The target was dynein axonemal light chain 1 from Hexamitidae, or possibly one domain of it: MSKATSCKDAIKAWAAKTGQKPEEAEVIKLFYQFPPIERMDASLSTLKGCVHLSLSSNNIDRIAGLNSLPNLKILSLGRNLIKRIEGLDGVKDTLEQLWISYNMIEKLAPLISLKRLRCLFIGNNLIASFGEVERLAELPDLQELVLIGNPLHQQHASTGNWRREVVRRLPGLKKLDGLPVTDDDRE

The starting binder was this nanobody: QVQLQESGGGLVQAGGSLRLSCAASGRPISYLAFGWYRQAPGKEREFVATINPYGSTNYADSVKGRFTISRDNAKNTVYLQMNSLKPEDTAVYYCAASEDELSFTSRSEAFLDYWGQGTQVTVSS

The site spanned several target strands and their neighboring loops. From the binder's CDR3, Asp100 hydrogen-bonded to target Ser54, Ser56 and Ser76, and Glu101 to target Ser101. Binder Glu99 and Asp113 formed salt bridges with target Arg79 and Lys29, respectively, while CDR1 and CDR2 added further contacts.

Numbering runs sequentially along each chain, without an antibody scheme, and every swap was in the binder. All structures were computer models, and the effects on binding were predicted from them rather than measured.

## Variant 1: positions 56 and 114

Ser56→Arg/Tyr114→Met gave a large predicted loss. In the parent sequence, meaning the best design so far, binder Ser56 hydrogen-bonded to the backbone of target Gly178, and Tyr114 only grazed target Phe31. The variant could not be placed reliably on the target. Arginine may have been too bulky beside that loop, but the two swaps could not be judged separately.

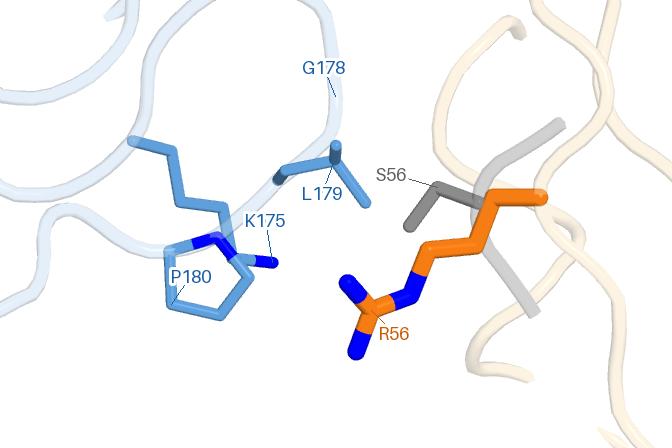
Ser56→Arg is shown near target Lys175 and Gly178, with the old side chain gray, the new one orange and target residues blue. Throughout, dashed lines are the polar contacts of just the one model drawn; a bond that most other predictions lack is treated as absent in the text.

## Variant 2: positions 99 and 101

With Glu99→Val/Glu101→Asp, predicted affinity was lower. Valine lay against target Phe31 and Tyr32 and kept the backbone hydrogen bond to Arg79, but lost the salt bridge. Aspartate, one carbon shorter than glutamate, no longer bonded to target Ser101, suggesting that reach mattered there.

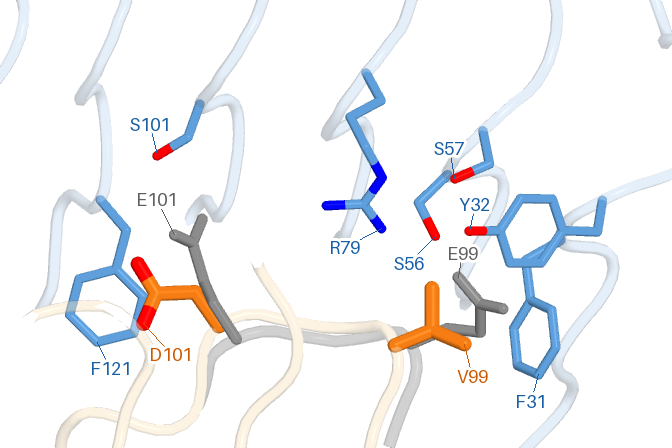
Glu99→Val/Glu101→Asp appears with target Phe31, Tyr32, Arg79, Ser101 and Phe121.

## Variant 3: positions 99 and 101

Glu99→Trp/Glu101→Thr was predicted to be very harmful. No dependable model of the complex emerged. Tryptophan could not replace the charge that had paired with target Arg79, and threonine was probably too short to reach target Ser101.

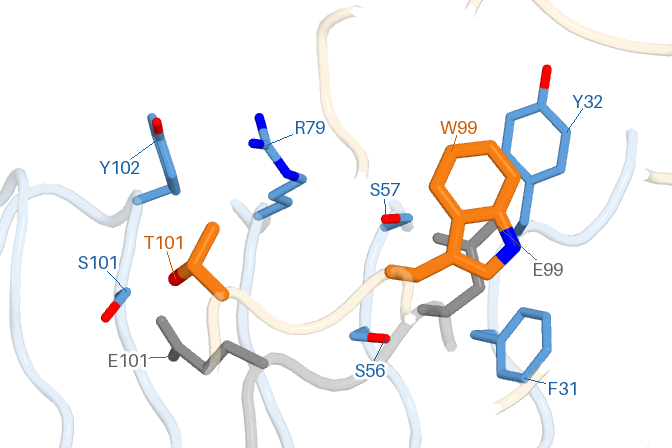
Glu99→Trp/Glu101→Thr is drawn among target Phe31, Arg79, Ser101 and Tyr102.

## Variant 4: positions 101 and 114

Glu101→Ser/Tyr114→Met left predicted affinity much lower. The glutamate had bonded to target Ser101 and rested on Phe121, contacts that a small serine might miss. However, the new arrangement was uncertain, and the methionine could also have contributed.

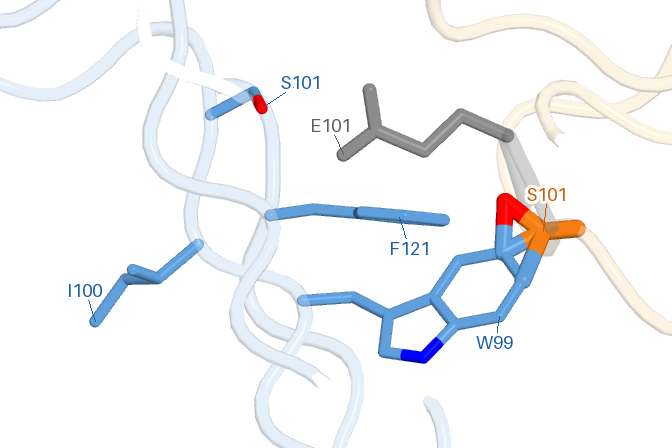
Glu101→Ser is shown beside target Trp99, Ser101 and Phe121.

## Variant 5: positions 100 and 101

Asp100→Gln/Glu101→Trp produced a large predicted loss. Both original acids had bonded to target serines, whose hydroxyls are good partners for carboxylates. Larger, neutral replacements plausibly disrupted that network, though there was no trustworthy structure to show how.

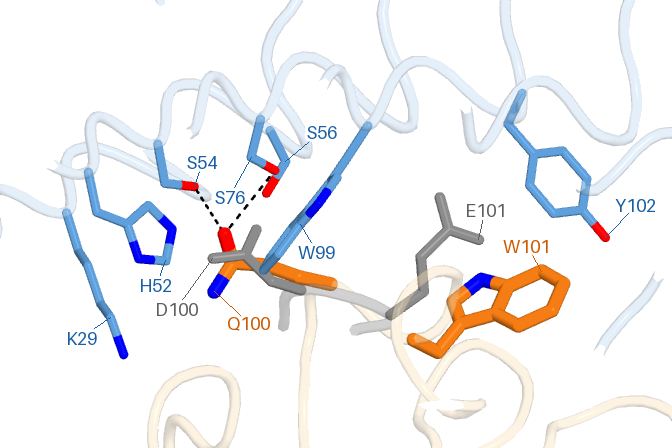
Asp100→Gln/Glu101→Trp appears with target Ser54, Ser56, Ser76 and Trp99.

## Variant 6: positions 99 and 113

For Glu99→Pro/Asp113→Gly, predicted affinity was far lower. These swaps removed the acids that had paired with target Arg79 and Lys29, and the binder's placement became unclear. Since proline restricts a backbone and glycine loosens it, CDR3 may also have changed shape.

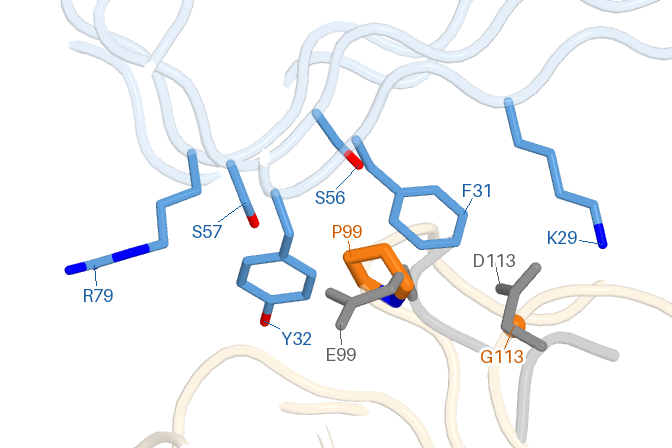
Glu99→Pro/Asp113→Gly is drawn with target Lys29, Phe31 and Arg79.

## Variant 7: positions 54 and 100

Tyr54→Val/Asp100→Glu was predicted to be harmful. In CDR2, valine still touched target Ile148 but lost tyrosine's contact with Val146 and its hydrogen bond to Ser101. Glutamate kept the bonds to target Ser54 and Ser76 but missed Ser56, hinting that the shorter acid fitted this cluster better.

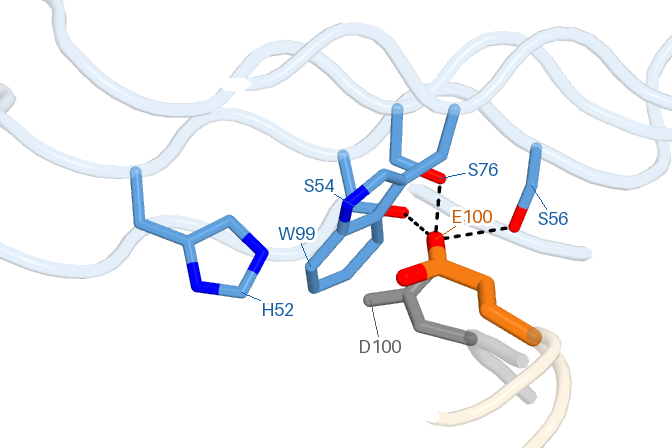
Asp100→Glu is shown among target Ser54, Ser56, Ser76 and Trp99.

## Variant 8: positions 99 and 104

Glu99→Gln/Phe104→Ser brought a predicted gain and became the parent sequence. Glutamine traded the salt bridge with target Arg79 for a hydrogen bond to target Ser57. Binder Phe104 had lacked a steady partner, whereas serine made both backbone and side-chain hydrogen bonds with target Glu144.

Elsewhere, binder Ser103 and Thr105 gained bonds to target Gln97, and binder Arg27 to target Tyr32. The small polar residue may have helped seat CDR3, although neither swap was tested alone.

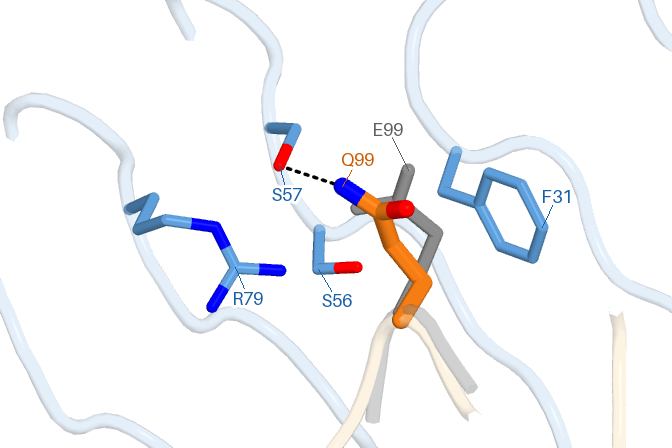
Glu99→Gln appears beside target Phe31, Ser57 and Arg79.

## Variant 9: positions 99 and 110

With Gln99→Glu/Ala110→Arg, predicted affinity was higher, and both swaps were carried forward alongside Ser104. The restored glutamate gave up the bond to target Ser57 without recovering its salt bridge. Arginine replaced alanine's backbone bond to target Lys29 with a salt bridge to target Glu26, a plausible but unproven source of the gain. Binder Tyr54 and Asp100 also picked up bonds to target Ser101 and His52, respectively.

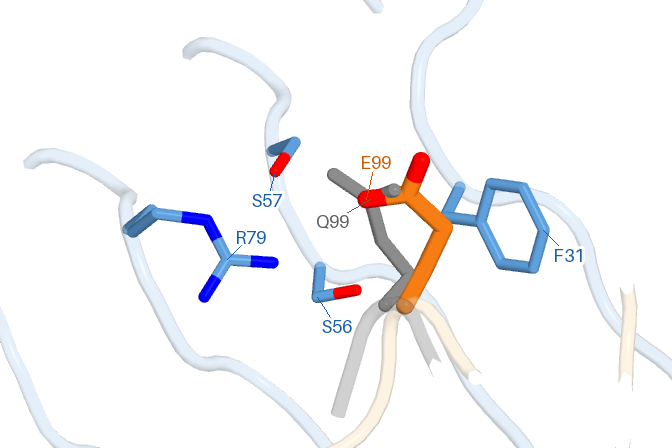
Gln99→Glu is drawn near target Phe31, Ser57 and Arg79.

## Variant 10: positions 102 and 113

Leu102→Gln/Asp113→Leu led to a large predicted loss. Binder Leu102 had only brushed target Trp99 and Phe121, while Asp113 had paired with target Lys29. Losing that charge was a likely cause, but the complex was too uncertain to confirm it.

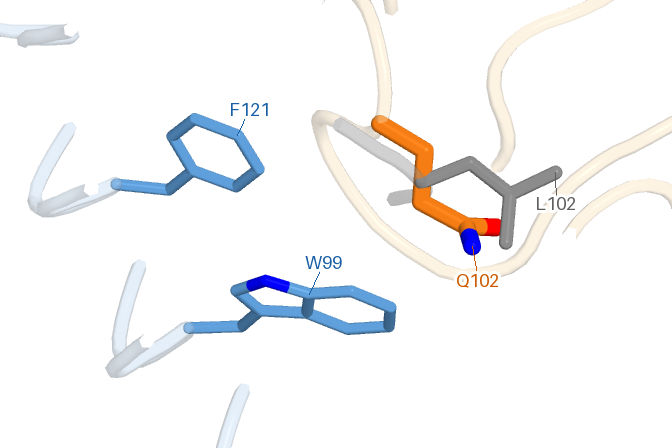
Leu102→Gln is shown with target Trp99 and Phe121.

## Variant 11: positions 99 and 114

Glu99→Asp/Tyr114→Pro was predicted to be strongly harmful. Both original residues had touched target Phe31, the tyrosine only faintly, and no convincing arrangement was found for the variant. The shorter acid may have fitted poorly, or proline may have distorted the base of CDR3.

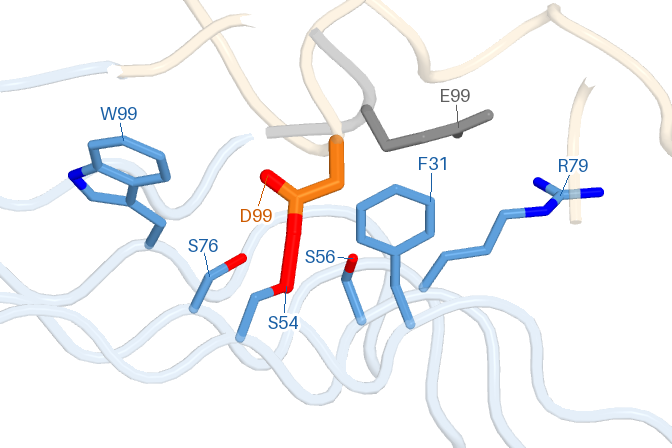
Glu99→Asp appears among target Phe31, Ser56 and Arg79.

## Variant 12: position 113

Asp113→Ile alone made predicted affinity much lower. Aspartate had lain against target Lys29 and Phe31, forming a salt bridge with the lysine. Although the new geometry was unresolved, this single swap showed that the position mattered, probably because a hydrocarbon cannot balance lysine's charge.

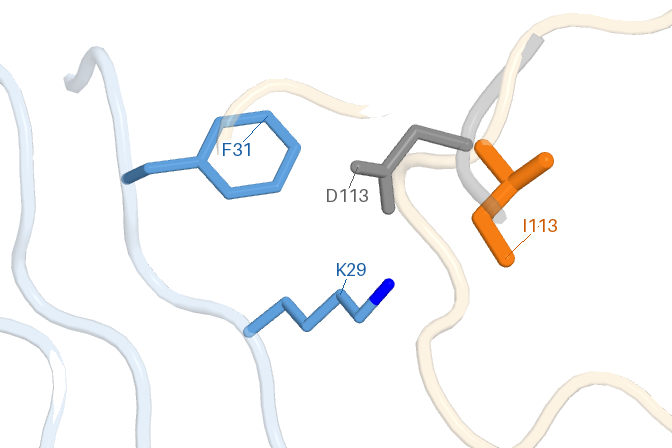
Asp113→Ile is overlaid on the parent's pose, beside target Lys29 and Phe31.

## Variant 13: position 101

A large predicted loss followed Glu101→Val. Valine still touched target Phe121 but could not bond to Ser101, and binder Thr105 lost its bond to target Gln97. Nonpolar contact was apparently not enough, consistent with the earlier paired swaps at this position.

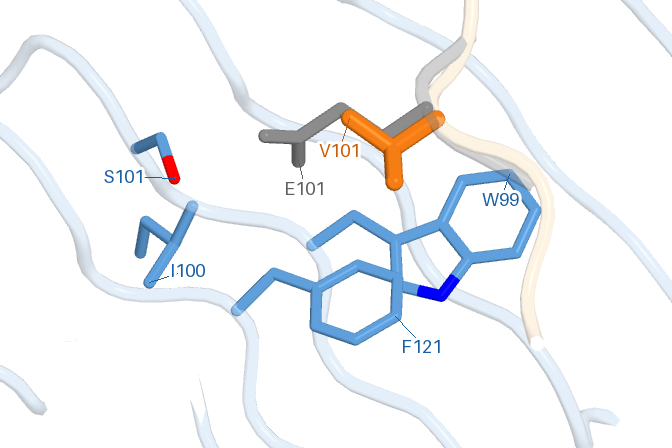
Glu101→Val is drawn with target Trp99, Ser101 and Phe121.

## Variant 14: position 100

Asp100→Phe was predicted to be very harmful. The ring rested on target Ser76 and Trp99 but forfeited the hydrogen bonds to His52 and the serine cluster. Binder Tyr54, Ser56 and Glu99 also lost bonds to target Ser101, Lys175 and Arg79, respectively. Although Glu99 gained one to target Ser57, the bulky ring seemed to unsettle the wider interface.

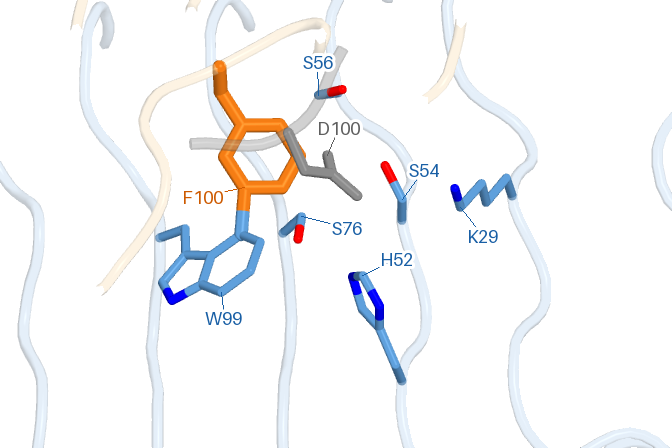
Asp100→Phe is shown among target His52, Ser54, Ser56, Ser76 and Trp99.

## Variant 15: position 106

Ser106→Ile yielded a predicted gain and was kept. Serine had scarcely reached target Trp99, whereas isoleucine settled against it, presumably offering the aromatic ring more nonpolar surface. Binder Tyr54 gained contact with target Phe121. Binder Asp100 lost its bond to target His52 but added a salt bridge with Lys29 and packing against Ser76.

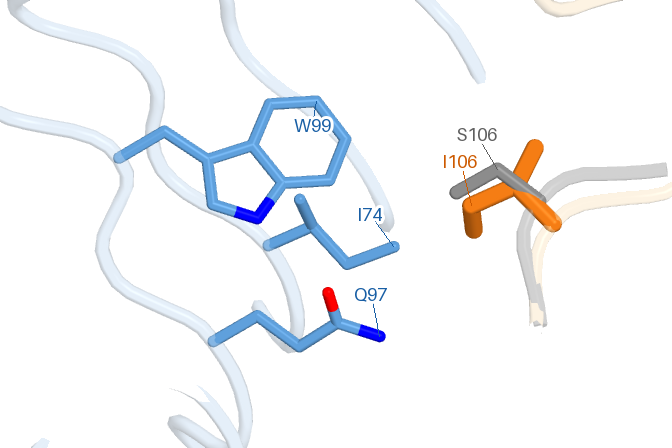
Ser106→Ile appears beside target Ile74, Gln97 and Trp99.

## What the target favored

Variant 15 was the best overall, carrying Phe104→Ser/Ser106→Ile/Ala110→Arg. Its interface was modelled with confidence, and its predicted affinity was far higher than that of the starting nanobody.

Its sequence was: QVQLQESGGGLVQAGGSLRLSCAASGRPISYLAFGWYRQAPGKEREFVATINPYGSTNYADSVKGRFTISRDNAKNTVYLQMNSLKPEDTAVYYCAASEDELSSTIRSERFLDYWGQGTQVTVSS

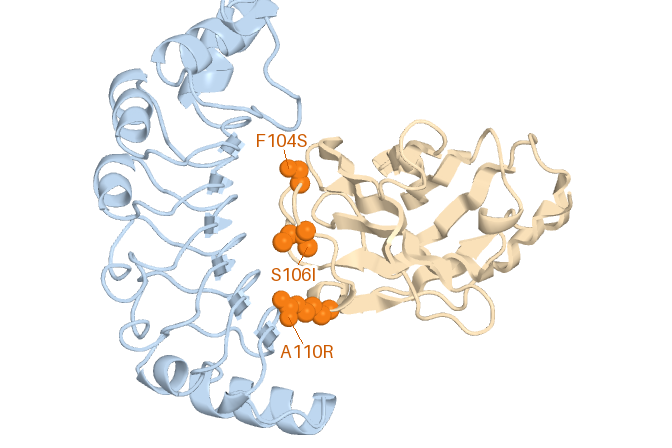
The final complex is shown with the target pale blue, the binder pale orange and side chains that differ from the start as orange spheres.

The predictions favored an interface built on three binder acids: a compact Asp100 for the target's serine cluster, a longer Glu101 for target Ser101, and Asp113 for target Lys29. Around them, they favored nonpolar Ile106 against target Trp99 and, on the evidence of paired swaps, small polar Ser104 by target Glu144 and positive Arg110 by target Glu26. Binder Tyr54, Ser56 and Glu99 supplied supporting contacts, though glutamine at position 99 also appeared in an improved variant.

The clearest thing to avoid was a hydrophobic replacement for any of the three central acids. More tentatively, the predictions also disfavored changing the length of the CDR3 acids or placing proline at binder position 99 or 114.